# Tuning a minibinder against a DUF1934 protein

The surface this binder covers is built mostly from the target's β-strands, with nonpolar and aromatic side chains in the middle and polar loops around the rim. The target is a DUF1934 domain-containing protein from Eubacteriales. The 92-residue minibinder meets it mainly through an N-terminal loop and its first and fourth helices.

Target sequence: MRGPNMTKDVLITISGIQTIDGEVNDPIETVTPGEYYFRNGKHYILYDEVQEGVPGVTKCMIKIGEDAVDLSKKGNAGVHMSFQKDKKTRTSYQTPYGSMMLGFDSRTIRLMETEDMLHLKLEYDMEVEEEHLAECTLIMKVRSKGTKGIEGNDR

Starting binder: GSSAFLFSAEMFEILNYVLEEFAKVPVEVLMAMSEEELEKQVKELIMEYFRKTKGPDVEPDQLTIEEKQDYQLVHKIALIIIRKYKERVRRQ

Predicted structure:
Amino acid sequence: MRGPNMTKDVLITISGIQTIDGEVNDPIETVTPGEYYFRNGKHYILYDEVQEGVPGVTKCMIKIGEDAVDLSKKGNAGVHMSFQKDKKTRTSYQTPYGSMMLGFDSRTIRLMETEDMLHLKLEYDMEVEEEHLAECTLIMKVRSKGTKGIEGNDR
Amino acid sequence: GSSAFLFSAEMFEILNYVLEEFAKVPVEVLMAMSEEELEKQVKELIMEYFRKTKGPDVEPDQLTIEEKQDYQLVHKIALIIIRKYKERVRRQ
Repeated sequence: MRGPNMTKDVLITISGIQTIDGEVNDPIETVTPGEYYFRNGKHYILYDEVQEGVPGVTKCMIKIGEDAVDLSKKGNAGVHMSFQKDKKTRTSYQTPYGSMMLGFDSRTIRLMETEDMLHLKLEYDMEVEEEHLAECTLIMKVRSKGTKGIEGNDR
Repeated sequence: GSSAFLFSAEMFEILNYVLEEFAKVPVEVLMAMSEEELEKQVKELIMEYFRKTKGPDVEPDQLTIEEKQDYQLVHKIALIIIRKYKERVRRQ
């Protein structure tokens, strides 16, 4: 089954496990509604992040291609994380001490598609200024909120 | 909800707070700080941020799982950045 069968309105479950300094942290799970689009062979997943005590909304977009995933966050703080299979990617972030270099070394980028769901698995290492920061495993499930079989009028 | 990706918006806000406070320290004082002093000061600044945003009586054991991870990441990232800066100053 392919992603084009997905509905625009989706439920997104993102689970992350980080290992920092050899210790496996507790999993962090986020469940949120969002929007799904498929265009030019790529999957686009859009959702909002809201943190208690932090004013405003962070607009997030995840773009999934054949061997690449990009995460963009726009709002109170901007973040761009790029993941490419078998390639270390880098991005920068400005600090009072100059640019901080972030690095992402992706070991696994695996997308599985069913009729009404996407399942993405990322396994990657992260670096700051070429020093190891964390080993990360992320699983994202994107599930349709509608039924494909009624798309004649989509009502 | 909190981000399951490593770099949440809140993590960056804490990091910026810590680094901006450190940037107020004269270079001569920064260069004289031991590793233990740097680690202690970074921890204190992270907790200062949480007490300003979550309440003056907040203690480290009262942080949520997500906030504890943000703390851990900021602590590690801030020290990497400050150590690299000190190395650059020494080479000048």

Nobody has measured binding here, and every structure and outcome comes from computer prediction. Each mutant adds substitutions to the binder that is the best design so far and is compared with it.

1. The Leu19 to Arg, Phe22 to Tyr and Glu66 to Phe form of the binder is predicted to grip the target about as tightly as the start. In helix 1, Leu19 lies against the target's Thr95, Pro96 and Tyr97, while Arg hydrogen-bonds to Thr95 and the Tyr97 backbone. Tyr22 loses the old hold on target Tyr97, and Phe66 in helix 4 adds contact with target Thr30. Gains and losses may cancel, and the starting design stays.

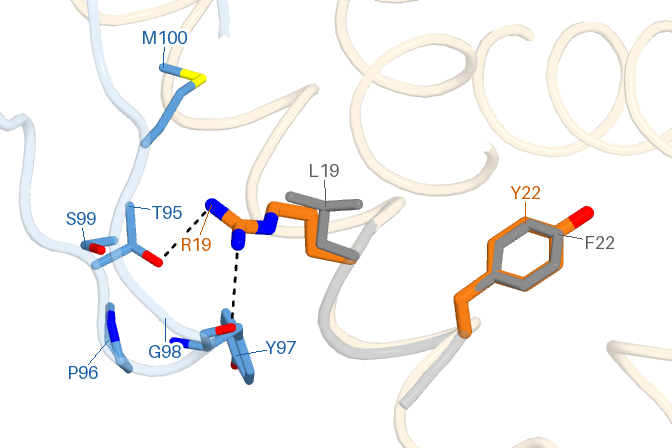
Leu19 to Arg and Phe22 to Tyr near target Thr95, Pro96 and Tyr97, with old side chains gray, new ones orange and target residues blue. The close-ups each come from a single predicted structure, whose polar contacts are dashed; the text follows the consensus of the predictions, so the two can differ.

2. Glu10 to Gln with Leu19 to Val seems not to matter for predicted binding. Glu10 in helix 1 only grazes target Gln51, whereas Gln10 bonds to it through the backbone and touches target Val54. The shorter Val19 lets go of target Thr95 but keeps Pro96 and Tyr97, suggesting a forgiving position. Neither substitution is kept.

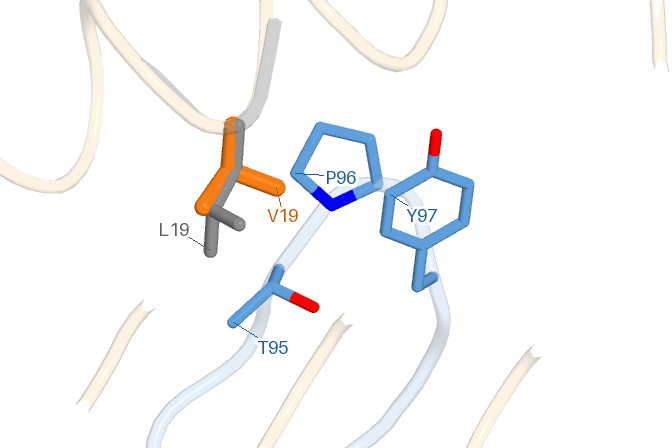
Leu19 to Val beside target Thr95, Pro96 and Tyr97.

3. Next come Phe7 to Tyr, Phe22 to Trp and Gln72 to Tyr. Predicted affinity worsens, and the mutant is dropped. Phe7, in the N-terminal loop, sits among the target's Leu102, Phe104, Met126 and Leu133. Tyr keeps only Met126 of these, adds Met81 and loses a backbone hydrogen bond to target Lys73. Its hydroxyl may suit this greasy hollow poorly. Trp22 preserves the old contacts, but Tyr72 in helix 4 trades a hydrogen bond with target Asn25 for one with Asp21, so the blame could be shared.

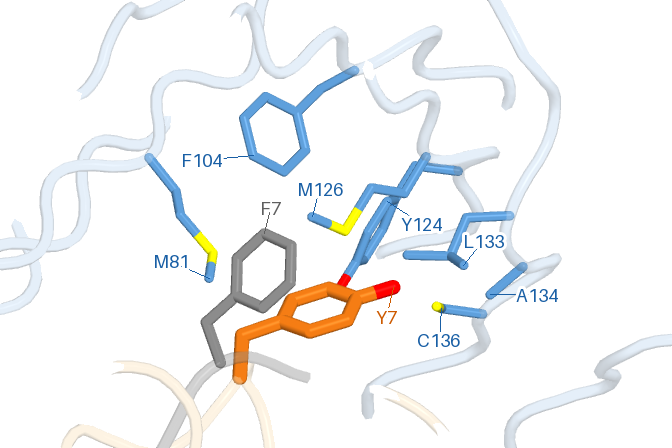
Phe7 to Tyr among target Met81, Phe104, Met126 and Leu133.

4. For Glu66 to Pro, Lys84 to Pro and Tyr85 to Phe, the prediction points to a loss of affinity. Pro66 still touches target Ile28 and Phe85 still touches target Tyr97, but Pro84 gives up the lysine's contact with target Glu129 and its salt bridge to Glu131. Proline also cannot donate a backbone hydrogen bond, so these substitutions may unsettle helix 4. None carries forward.

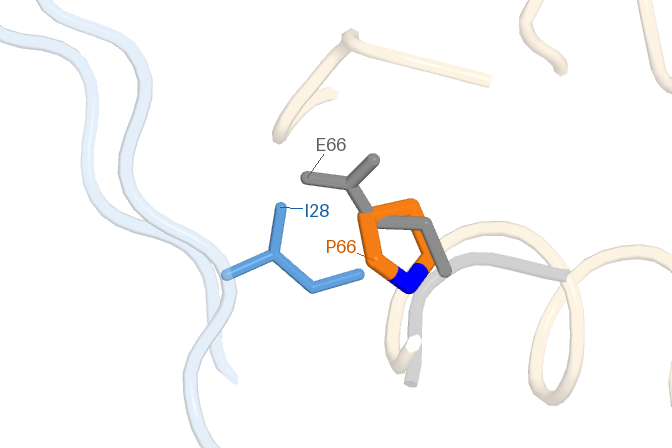
Glu66 to Pro next to target Ile28.

5. The Lys54 to Arg and Lys84 to Tyr form is expected to hold the target about as firmly as the start. Arg54 in helix 3 forms a salt bridge with target Glu52, where Lys had no lasting contact. Tyr84 stays against target Glu129 but loses the bridge to Glu131, which therefore looks dispensable or replaceable. The start remains the best design so far.

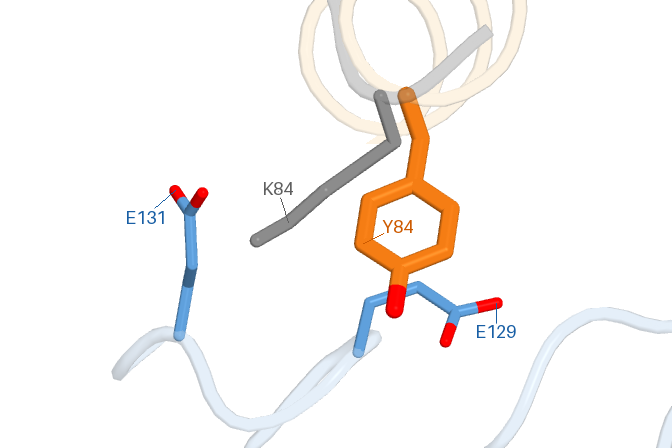
Lys84 to Tyr beside target Glu129 and Glu131.

6. The combination of Phe5 to Trp, Ala23 to Gln and Tyr85 to His seems, in the model, to help binding. The loop's Phe5 occupies a pocket lined by the target's Ile14, Ile62, Leu71, Phe83 and Leu138. Trp keeps these, reaches Leu122 and hydrogen-bonds to target Tyr47, plausibly filling the space better while satisfying its ring NH. Gln23 swaps a backbone bond to target Tyr97 for a bond to the Pro96 backbone and rests against both. His85 stays on target Tyr97. The credit cannot be divided, and all three enter the best design so far.

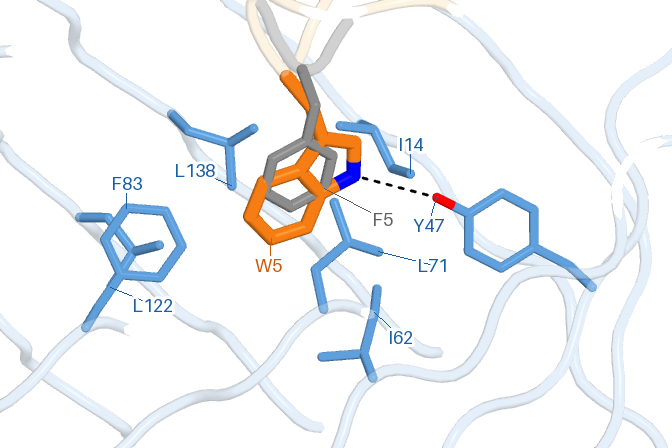
Phe5 to Trp with target Tyr47, Ile62, Leu71, Phe83, Leu122 and Leu138.

7. This mutant shortens side chains along helix 1: Glu13 to Asp, Asn16 to Asp and Glu20 to Thr. Predicted affinity is maintained. Asp16 preserves the hydrogen bond to target Tyr93, position 13 remains only loosely engaged, and Thr20 draws back from target Pro96. These rim contacts appear to tolerate change, and the substitutions are set aside.

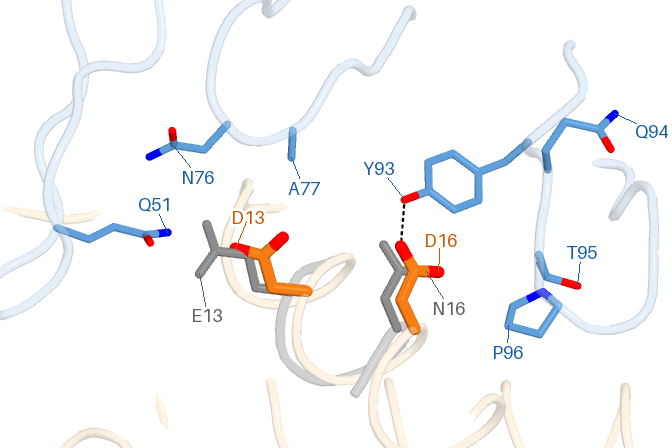
Asn16 to Asp and Glu13 to Asp near target Asn76 and Tyr93.

8. With Leu19 to Phe, Gln72 to Glu and Leu73 to Ile, the prediction points to little change in affinity. Phe19 covers the same target residues as Leu, and Ile73 keeps the target's Ile20 and Leu133. Glu72 loses target Ile20 and brings its negative charge near target Glu23, but retains the hydrogen bond to target Asn25. The best design so far stands.

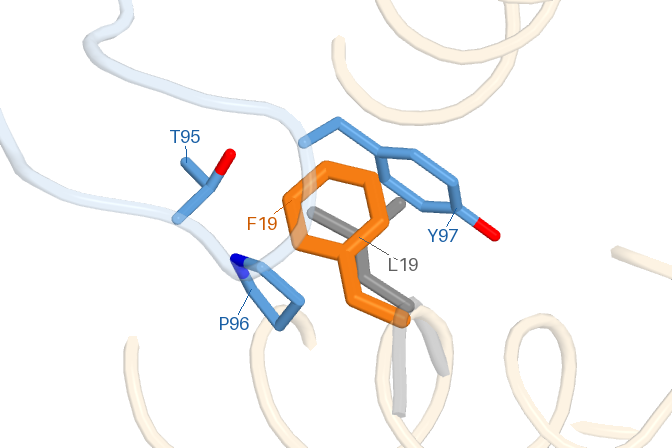
Leu19 to Phe against target Thr95, Pro96 and Tyr97.

9. The Ala4 to Phe, Phe7 to Tyr and Asn16 to Ser form is predicted to grip less tightly. Ala4 nestles against the target's Ile14 and Ser15, with a backbone bond to Gln18. Phe instead lies against Gln18 and Cys136, perhaps because the original spot is too cramped. Tyr7 loses the nonpolar contacts of Phe7, and Ser16 no longer bonds to target Tyr93. A displaced loop is a plausible cause, and the mutant is discarded.

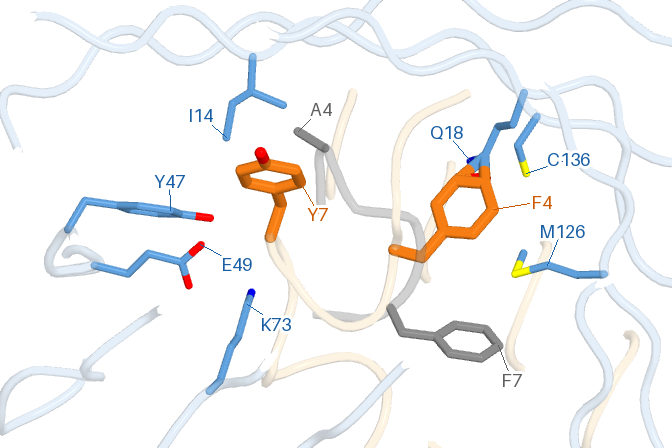
Ala4 to Phe and Phe7 to Tyr near target Ile14, Gln18, Lys73 and Cys136, with the old binder overlaid on the new pose.

10. Combining Lys54 to Asp, Gln72 to Phe and Lys76 to Arg seems to hurt predicted binding. Arg76 in helix 4 keeps the salt bridge to target Asp21, and position 54 has little contact to lose. Phe72, however, gives up the bond to target Asn25 and only skims target Ile20. Both aromatics tried here lose that bond and appear in poorer mutants, which hints that it matters. Nothing is kept.

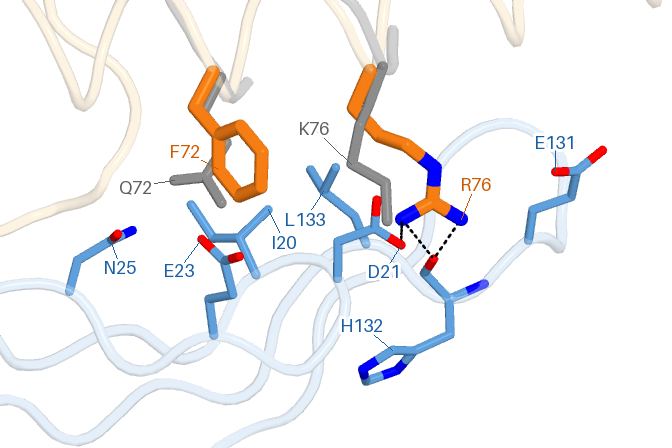
Lys76 to Arg and Gln72 to Phe near target Ile20, Asp21, Asn25 and Leu133.

11. Now the substitutions are Gly1 to Asn, Phe7 to Leu and Glu10 to Leu. Predicted affinity improves. Asn1 keeps the backbone pairing with target Val50, adds another bond to that backbone and touches target Thr30. Leu7 stays nonpolar, holding the target's Lys73 and Met126 while exchanging Leu102 and Leu133 for Met81. Leu10 gains a backbone bond to target Gln51 and contact with Val54, although Gln10 did likewise in mutant 2 without overall benefit. The three together make the new best design so far.

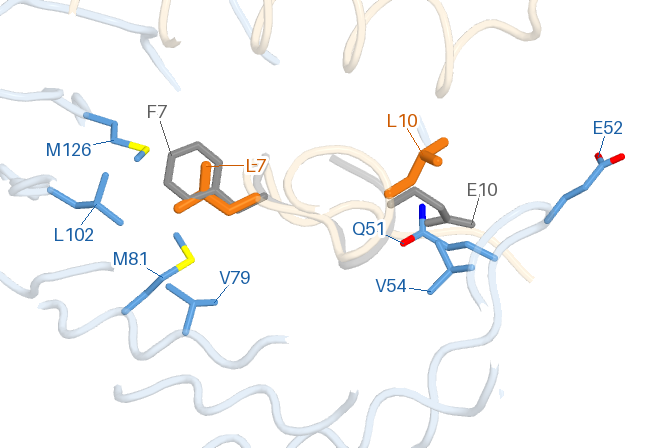
Phe7 to Leu and Glu10 to Leu with target Gln51, Val54, Met81 and Met126.

12. For Ala4 to Asp, Tyr49 to Trp and Ile77 to Asn, the prediction points to a large loss of affinity. Asp4 leaves the target's Ile14, Ser15 and Ile28 and merely brushes Gln18. In helix 4, Asn77 hydrogen-bonds to target Tyr93 but abandons the isoleucine's neighbors, target Met100, Val128 and Leu133. Trp49 in helix 3 replaces a hydrogen bond to the target's Gly53 backbone with simple contact. Polar groups at largely nonpolar sites are the likely problem, and the mutant is dropped.

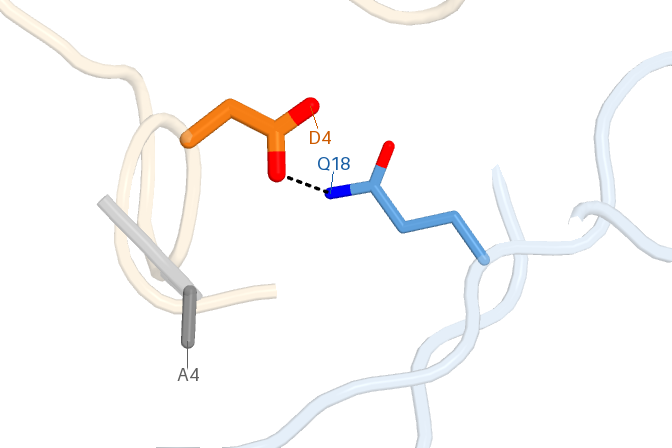
Ala4 to Asp near target Gln18, with the old binder overlaid on the new pose.

13. The Ala9 to Lys and Glu20 to Gln form is expected to bind about as tightly as the best design so far. Lys9, early in helix 1, keeps the alanine's contacts with target Gln51 and Val54 and adds a bond to the Pro55 backbone. Gln20 rests on target Pro96 as Glu does. A hydrogen bond at the rim may gain little over one to water, and neither substitution is adopted.

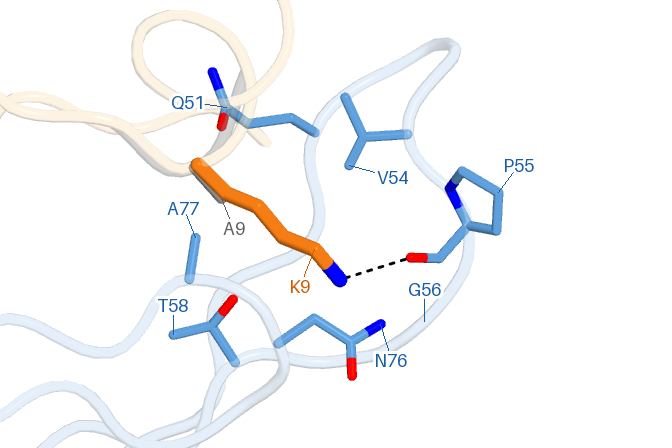
Ala9 to Lys beside target Gln51, Val54 and Pro55.

14. Leu6 to Pro with Thr53 to Phe seems to help binding in the model. Pro6 keeps the target's Gln18, Met126 and Cys136, giving up Ala134, and its ring may stiffen the loop in a useful shape. Next door, the binder's Leu7 gains target Leu102 and Phe104, though the loop loses backbone bonds to target Gln18 and Lys73. Phe53 extends helix 3's reach to target Glu52 and Gly53, where Thr had no lasting contact. Either substitution could be responsible, and both are kept.

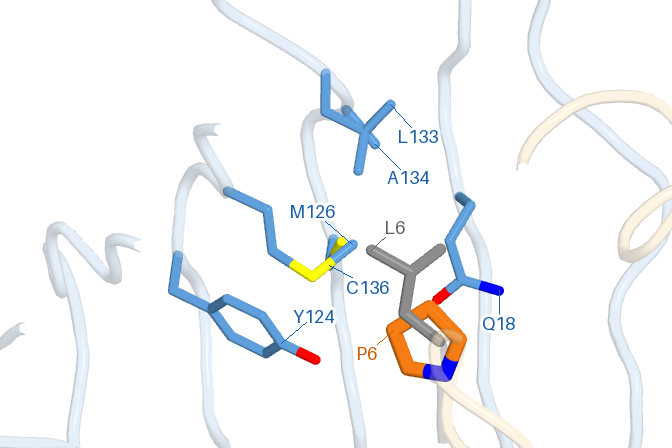
Leu6 to Pro near target Gln18, Met126, Ala134 and Cys136.

15. This mutant carries Ala9 to Pro, Asn16 to Gln and Glu87 to Ala. Predicted affinity is maintained. Pro9 loses the backbone bond to target Gln51 but keeps Val54 and gains Val79. Gln16 leaves target Tyr93 for Pro96, so the bond to Tyr93 appears not to be essential. Position 87 stays clear of the target either way. None is carried forward.

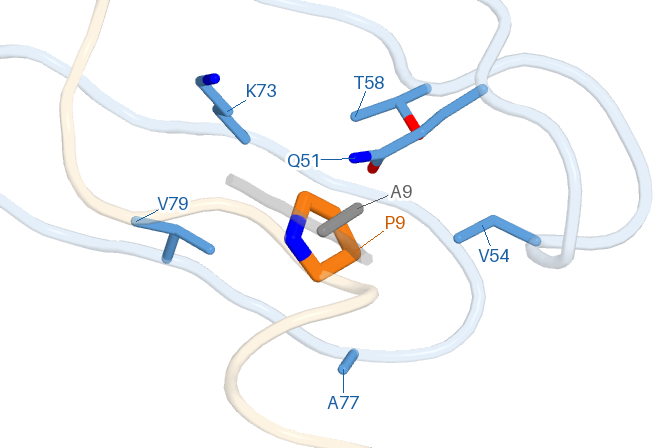
Ala9 to Pro near target Gln51, Val54 and Val79.

The overall best is mutant 14, which is predicted to bind far better than the start, with a confidently modelled interface. It combines Gly1 to Asn, Phe5 to Trp, Leu6 to Pro, Phe7 to Leu, Glu10 to Leu, Ala23 to Gln, Thr53 to Phe and Tyr85 to His.

Final binder: NSSAWPLSALMFEILNYVLEEFQKVPVEVLMAMSEEELEKQVKELIMEYFRKFKGPDVEPDQLTIEEKQDYQLVHKIALIIIRKHKERVRRQ

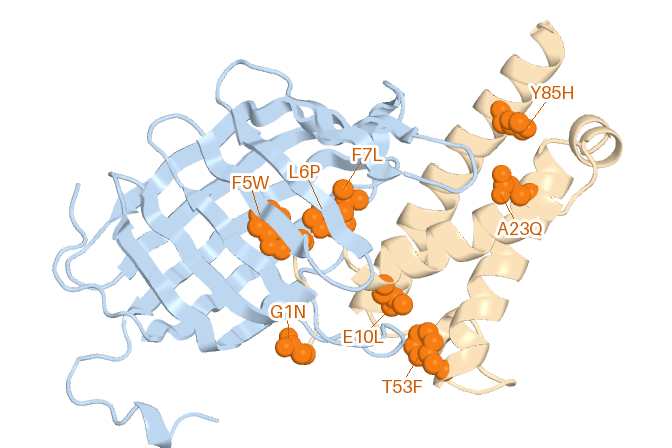
The final complex, with the target pale blue, the binder pale orange and side chains that differ from the start as orange spheres.

What does this target want? Since substitutions always come in groups, the answer is an inference. The predictions favor a snug, mostly nonpolar N-terminal loop: small Ala4 against target Ile14 and Ser15, bulky Trp5 in the pocket beside target Tyr47, Pro6 against target Met126 and Cys136, and Leu7 near target Met81 and Phe104.

Along the helices, the favored designs keep nonpolar residues at binder positions 73, 77, 80 and 81, over the target's Met100, Val128 and Leu133. They have a hydrogen-bonding partner for target Asn25 at 72 and a positive charge for target Asp21 at 76. The binder's Leu10 and Phe53 cover the target's Gly53 loop, and its Gln23 meets target Pro96 and Tyr97. Binder positions 9, 19 and 20 tolerate variety.

The predictions argue against bulk or negative charge at binder position 4, tyrosine at 7, aromatics at 72, a polar residue at 77 and prolines in helix 4.